Student: The target is Group-specific protein, with the sequence MRKVINLSDERKTKMELLKRKSRRANLVKELNFMTLTEEPFLDIEDNDLFCKNVFSLLNTWENKVQLQGDSYKEHIQKSIQVLKETIDTLEIAPKQGRQLFFRGNEIEAVLVNVDEVFSHLHKIIELTKFSVGYGDFILVSENFNFGFCIERTEYYYELSVWGIS

The starting minibinder is SLADFTPEDLELLAEIGGDDGLSVPEAVRRAREALGGRTDPAAQRLVIQVAADARFHTKKLEASMTPEELEARRAAERQ

Here is the predicted structure of the unmutated complex.
Amino acid sequence: MRKVINLSDERKTKMELLKRKSRRANLVKELNFMTLTEEPFLDIEDNDLFCKNVFSLLNTWENKVQLQGDSYKEHIQKSIQVLKETIDTLEIAPKQGRQLFFRGNEIEAVLVNVDEVFSHLHKIIELTKFSVGYGDFILVSENFNFGFCIERTEYYYELSVWGIS
Amino acid sequence: SLADFTPEDLELLAEIGGDDGLSVPEAVRRAREALGGRTDPAAQRLVIQVAADARFHTKKLEASMTPEELEARRAAERQ
């Protein structure tokens, strides 16, 4: 099948890349309370592959904990409390990991210092929009040997934690 | 190996995994059907790839929904 070169399609693609670049820059500004490296983002292809691999790993993770509640608000509050309690009991954590942020129908895997995520948990929860029921809380090391995640599923929220002891 | 599959098969699988109107179970079912029900390692790898693509698209879609919109989507899927 031949593809016809379309200048309108090329302009739309360039516009979407500029929008994503702008959203990434704005996210860096929102993360002004964090110490970020010079290149906290992956290029788009590597970023999307990383996120796909995270969700594939979580899909097969066997030691998930289901968080029960009667409403989304209750689920969210219980999830935040469980995150705080889990942080208080951690024995081992990596220095760095990638925190996922849902922005403009995209997911950005931002390289962060894990101890800063823990010390600023409420702000991270707000910036991921987890506190208002949008998306998941996901923090995973680049080699996948550490994870600290709560996923929203069709029925409940699920906690997945590994590599902490 | 990928040599066991035509370019047309691979294109169909990519279309299934990239279809944001399909749930993950539906995408998996369609991928298995497109592969003629094969269960060999090469076919299973392709089904896993379709599932990963579908899951990624579902996560992005659901993150753009209000809790009310998500609840309406869940109700529609149960019918």
């Amino acid at each position: 099948m031949r593809k016809v070169i379309n200048l309108s399609d090329e302009r739309k693609t360039k516009m979407e890349l500029l929008k994503r670049k702008s959203r990434r820059a704005n996210l860096v500004k929102e993360l002004n309370f964090m110490t970020l490296t010079e290149e906290p983002f992956l290029d788009i292809e590597d970023n999307d592959l990383f996120c796909k691999n995270v969700f594939s790993l979580l899909n097969t993770w066997e030691n998930k904990v289901q968080l029960q509640g009667d409403s989304y608000k209750e689920h969210i509050q219980k999830s935040i409390q469980v995150l705080k309690e889990t942080i208080d009991t951690l024995e081992i954590a990596p220095k760095q990991g990638r925190q996922l942020f849902f922005r403009g129908n995209e997911i950005e895997a931002v390289l962060v210092n894990v101890d800063e995520v823990f010390s600023h948990l409420h702000k991270i929860i707000e910036l991921t929009k987890f506190s208002v029921g949008y998306g998941d809380f996901i923090l995973v090391s680049e080699n996948f040997n550490f994870g600290f995640c709560i996923e929203r599923t069709e029925y409940y929220y699920e906690l997945s934690v590994w590599g902490i002891s | 190996s990928l040599a066991d599959f035509t370019p047309e098969d691979l294109e169909l699988l990519a279309e299934i995994g990239g279809d944001d109107g399909l749930s993950v179970p539906e995408a998996v079912r369609r991928a298995r059907e497109a592969l003629g029900g094969r269960t060999d390692p090469a076919a299973q790898r392709l089904v896993i790839q379709v599932a990963a693509d579908a899951r990624f698209h579902t996560k992005k879609l659901e993150a753009s929904m209000t809790p009310e919109e998500l609840e309406a989507r869940r109700a529609a899927e149960r019918q």

Tutor: All structures and binding effects here are computed, with outcomes inferred from predicted complexes rather than measured.

Student: What does M65V/P67W do to the binder?

Tutor: Predicted affinity decreases, so the start remains the incumbent. Both positions originally just graze the target. Now loop residue V65 makes a backbone hydrogen bond to target R152, and W67 in helix 4 lies against the target's Y72, H75 and Y155. The added contacts don't explain the decline.

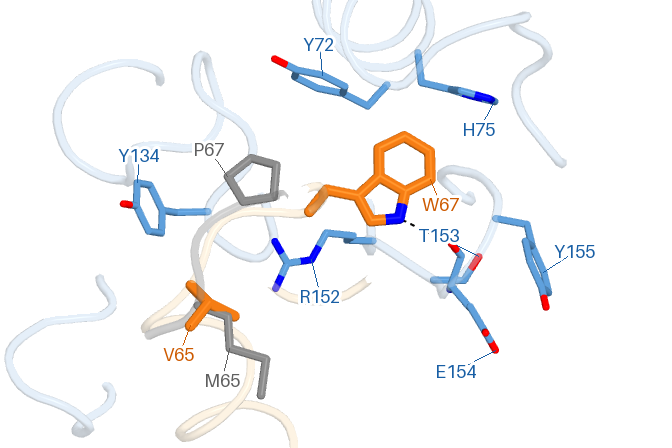
M65V/P67W near target Y72, H75 and R152, with old side chains gray, new ones orange and target residues blue. Dashes in these pictures mark polar contacts in a single prediction; the text follows the consensus of the predictions, so the two can differ.

Student: And A52Y/R55T/E62Y/R74V?

Tutor: The modelled interface deteriorates sharply, with no reliable placement of the binder. Previously R55 hydrogen-bonded to target N59, E62's backbone to target R152, and R74 to target Y72. Losing the long arginines or crowding in tyrosines could be responsible.

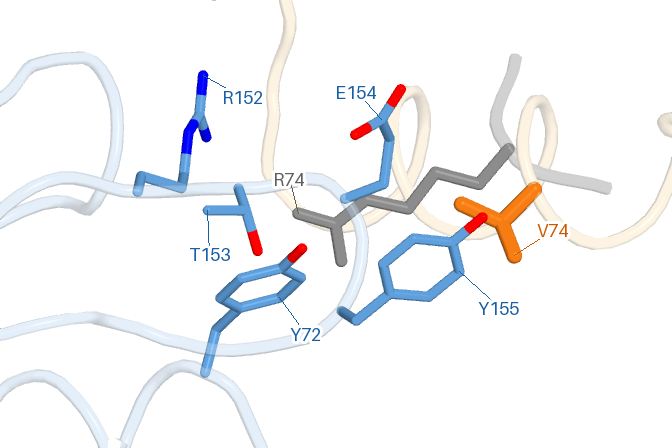
R74V beside target Y72, R152 and E154.

Student: How does E62L/T66E fare?

Tutor: Predicted affinity falls. At position 62 in helix 3, a backbone hydrogen bond to target R152 gives way to leucine packing, while loop position 66 still just brushes target Y134. Removing an acid near that arginine may be the cost.

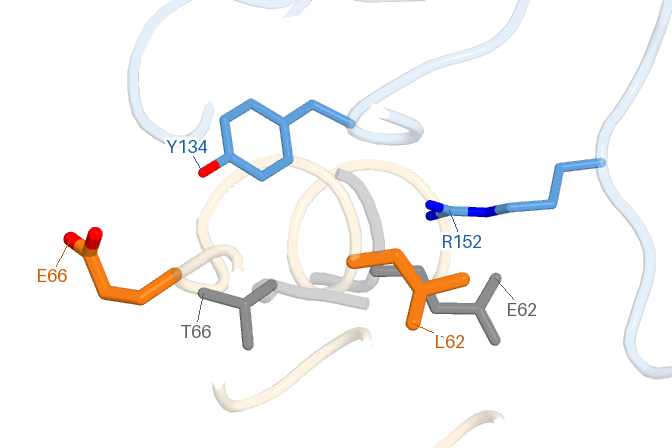
E62L/T66E with target Y134 and R152.

Student: What about K59R?

Tutor: Predicted affinity increases, making this the incumbent. The helix 3 lysine touched target F55 and formed salt bridges with target D136 and E151. Arginine keeps D136, rests on the target's F102 and G135, and hydrogen-bonds to its R152 backbone, while binder R55 takes over E151. Arginine's broad, flat tip probably suits a site offering both charge and backbone partners.

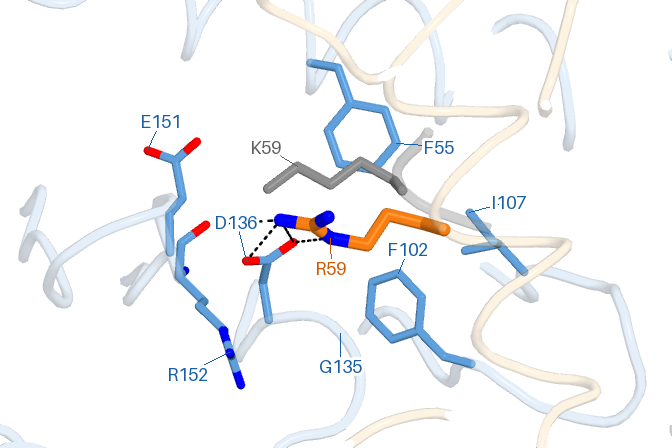
K59R among target F102, D136, E151 and R152.

Student: What happens with E62L/E71Q?

Tutor: The modelled interface deteriorates badly. Position 62 has only glancing contacts before and after, and position 71 has no lasting ones. Farther along helix 3, binder I48 and A52 lose their packing on target T60, F55 and S56, which suggests the helix shifts.

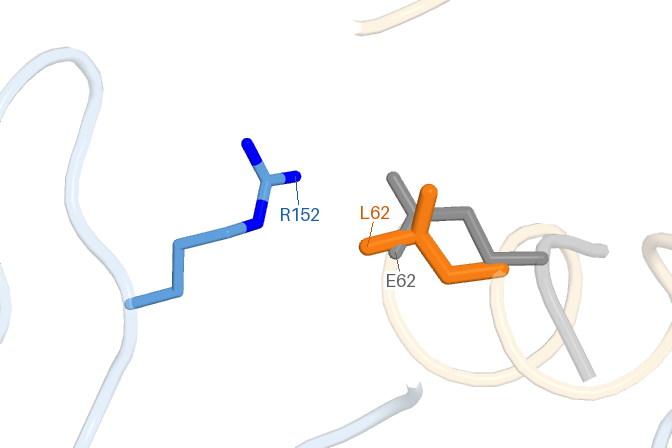
E62L near target R152.

Student: And L61F?

Tutor: It lowers predicted affinity. Leucine and phenylalanine alike only skim target N105 from helix 3, so the contacts offer no explanation.

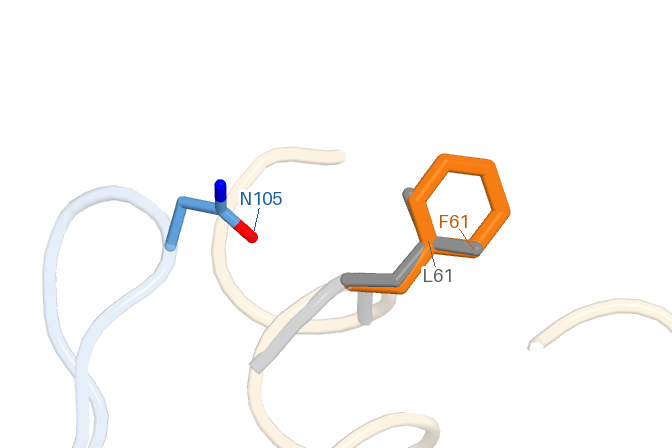
L61F beside target N105.

Student: How about A14E/R55K?

Tutor: The modelled interface improves, and both swaps join the incumbent. Position 14 in helix 1 stays off the interface. K55 preserves the arginine's packing on target F55 and salt bridge to target E151, but drops its hydrogen bond to target N59. Lysine evidently suffices here, though the source of the gain is unclear.

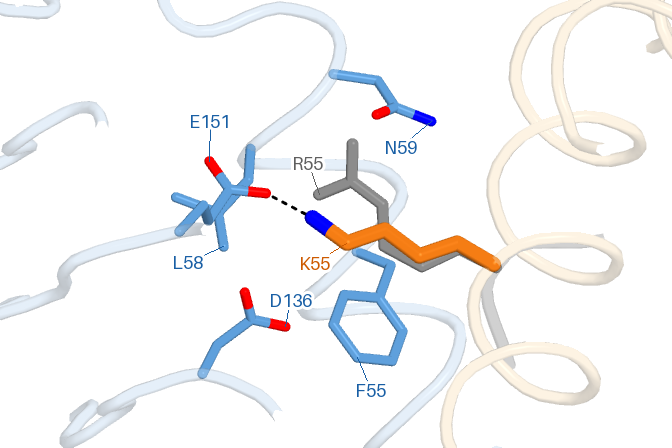
R55K with target F55, N59 and E151.

Student: What comes of A52G/A63Q?

Tutor: Predicted affinity is essentially unchanged, so the incumbent stands. In helix 3, G52 gives up alanine's packing on target F55 and S56. Q63 retains contact with target F102 and R103 and adds hydrogen bonds to the target backbone from R103 to E106, yet the pair brings no net benefit.

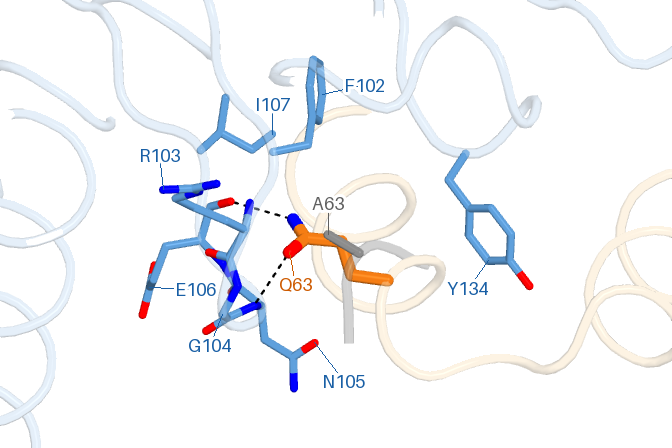
A63Q against target F102 through I107.

Student: And L2F/E11Q/A63Q/E77L?

Tutor: Predicted affinity rises, and this becomes the incumbent. F2 and Q11 make no persistent target contact. Q63 again bonds to the target's R103–E106 backbone, a natural partner for an amide, and binder E62 gains a salt bridge with target R152. In helix 4, L77 packs against target E154, where the glutamate had no stable contact and may have been repelled. No single swap can take the credit.

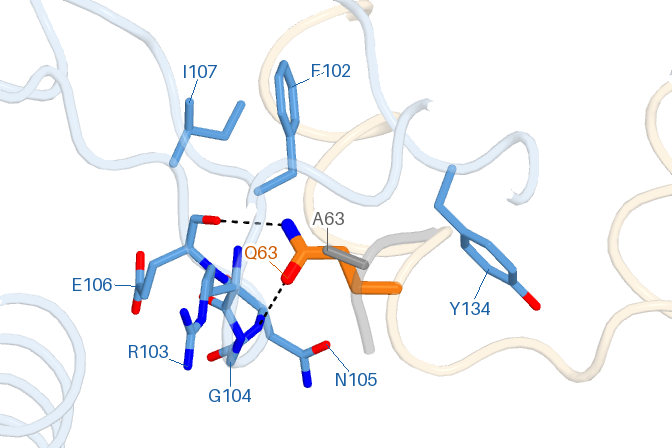
A63Q alongside target F102, R103, G104, N105 and E106.

Student: What does A52G do alone?

Tutor: The modelled interface holds about level, and A52 stays. Without the methyl group, packing on target F55 and S56 fades, while binder Q49 gains a hydrogen bond to target N53. That methyl seems dispensable.

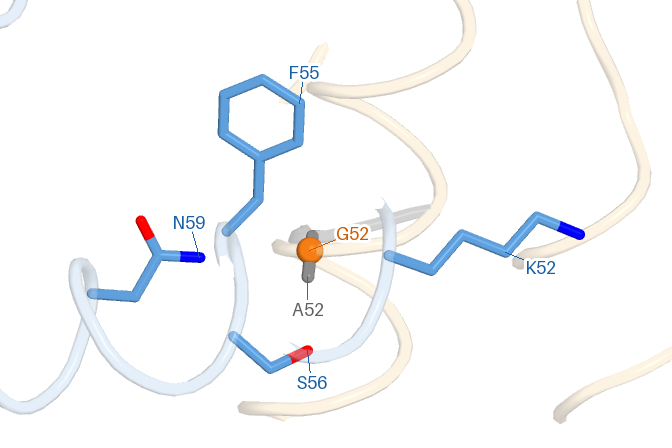
A52G near target F55 and S56.

Student: And M65L?

Tutor: Predicted affinity hardly moves, so M65 remains. Either loop residue hydrogen-bonds to target Y134 through its own backbone, which probably explains why the exchange matters little.

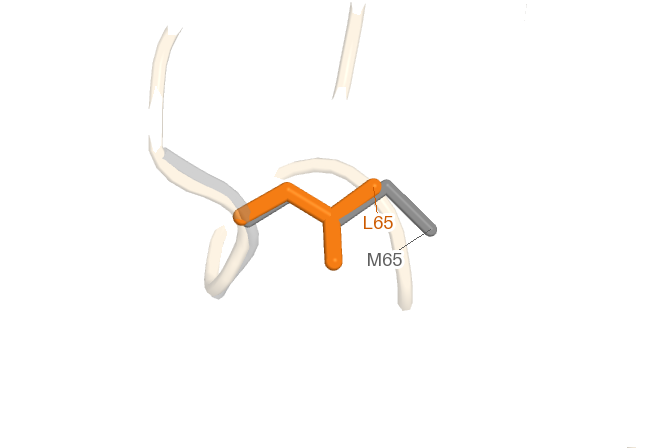
M65L, with no target residue close enough to draw.

Student: How does R59K/Q63A/P67E/L77E turn out?

Tutor: Predicted affinity decreases steeply. K59 keeps the salt bridge to target D136 but loses the bond to the target's R152 backbone. A63 cannot make glutamine's hydrogen bonds, and E77 largely leaves target E154. E67 does gain contact with target Y134. Undoing several earlier swaps likely hurts, although their shares cannot be separated.

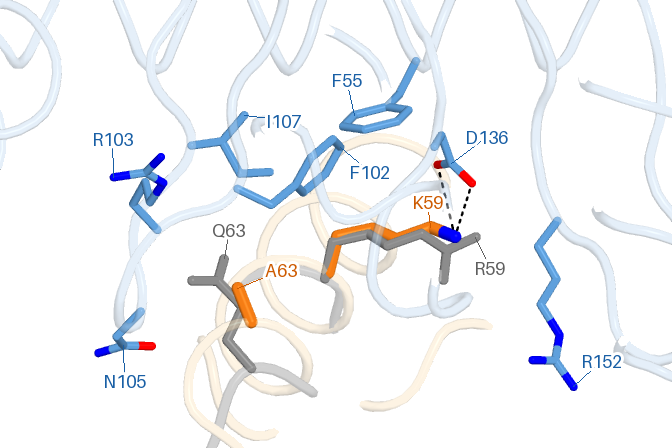
R59K/Q63A with target F102, N105, D136 and R152.

Student: What about Q49D/Q63E?

Tutor: The modelled interface deteriorates greatly. D49 in helix 3 keeps glutamine's hydrogen bond to target S56. E63 gains a salt bridge with target K129 but, of the bonds to the target backbone, retains only the one to G104. A carboxylate cannot donate hydrogen bonds as an amide does, a plausible cause, though D49 may contribute.

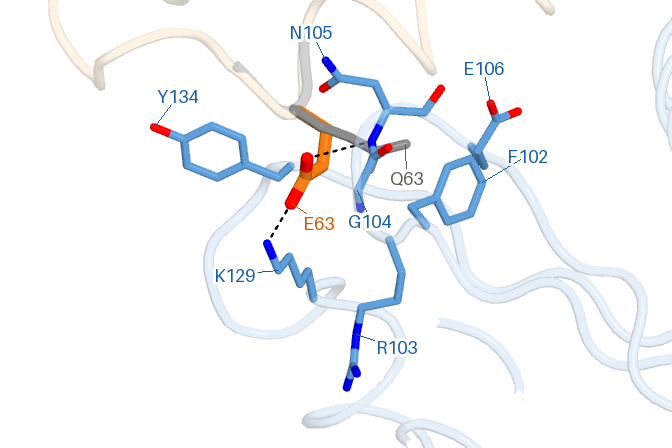
Q63E near target G104, E106 and K129.

Student: And E62M?

Tutor: There is a large drop in predicted affinity. The salt bridge to target R152 disappears, and methionine merely grazes target Y134. This swap stands alone, and every design replacing E62 fares worse, so an acid appears valuable here even when no salt bridge shows.

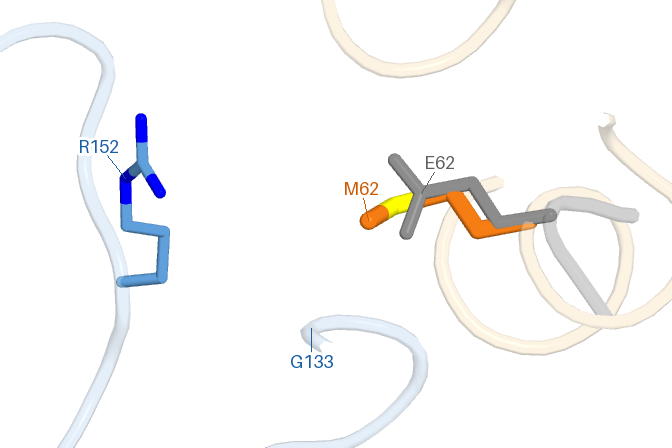
E62M beside target G133 and R152.

Student: What does L70W/R78F do?

Tutor: The modelled interface deteriorates. In helix 4, W70 extends leucine's packing on target Y134 to G133 and R152. F78 nestles among the target's Y72, H75 and Y155–Y157 but loses arginine's hydrogen bond to the target's E154 backbone. Binder Q63 also loses its bonds to target G104 and N105, so the extra bulk may disturb polar contacts.

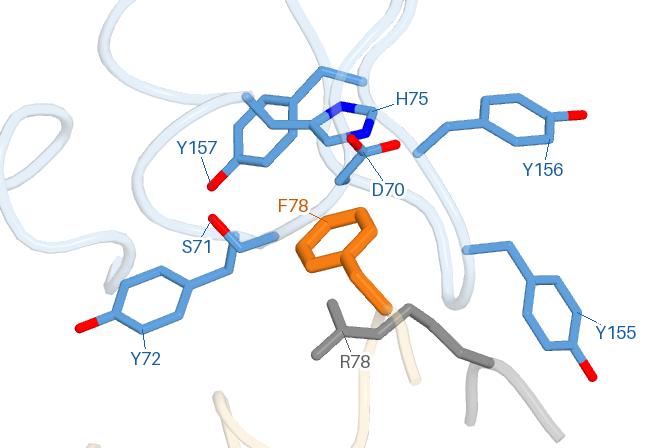
R78F near target Y72, H75 and Y155, with the old binder laid onto the new pose.

Student: Which design is best overall?

Tutor: The incumbent carrying L2F/E11Q/A14E/R55K/K59R/A63Q/E77L, with a confidently modelled interface and predicted affinity far above the start's. Its sequence is SFADFTPEDLQLLEEIGGDDGLSVPEAVRRAREALGGRTDPAAQRLVIQVAADAKFHTRKLEQSMTPEELEARRAALRQ

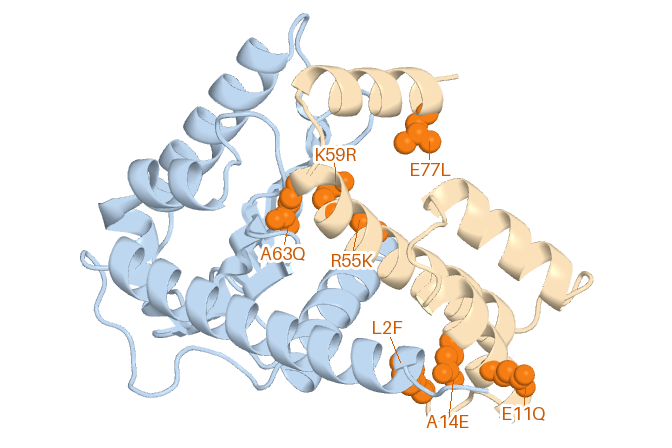
The final complex, with the target pale blue, the binder pale orange and changed side chains as orange spheres.

Student: What does this target want from a binder?

Tutor: The predictions favor a helix 3 that combines packing with well-placed polar groups. Single swaps support arginine at 59, facing target D136 and F102, and glutamate at 62, facing target R152. Glutamine at 63 fits the target's R103–E106 backbone, though its benefit is never isolated. Binder K55 and K60 supply positive charges for target E151 and E106. Binder F56, never varied, lays its ring against target C51, F55 and I107. In helix 4, L70 rests on target Y134, R74 on target Y72, and L77 and R78 on target E154.

Glycine at 52 and leucine at 65 are tolerated. The predictions argue against hydrophobic residues at 62 and phenylalanine at 61. Less certainly, since these swaps come in groups, they disfavor acids at 49, 63 and 77 and large aromatics at 67, 70 and 78, even where those rings add contacts.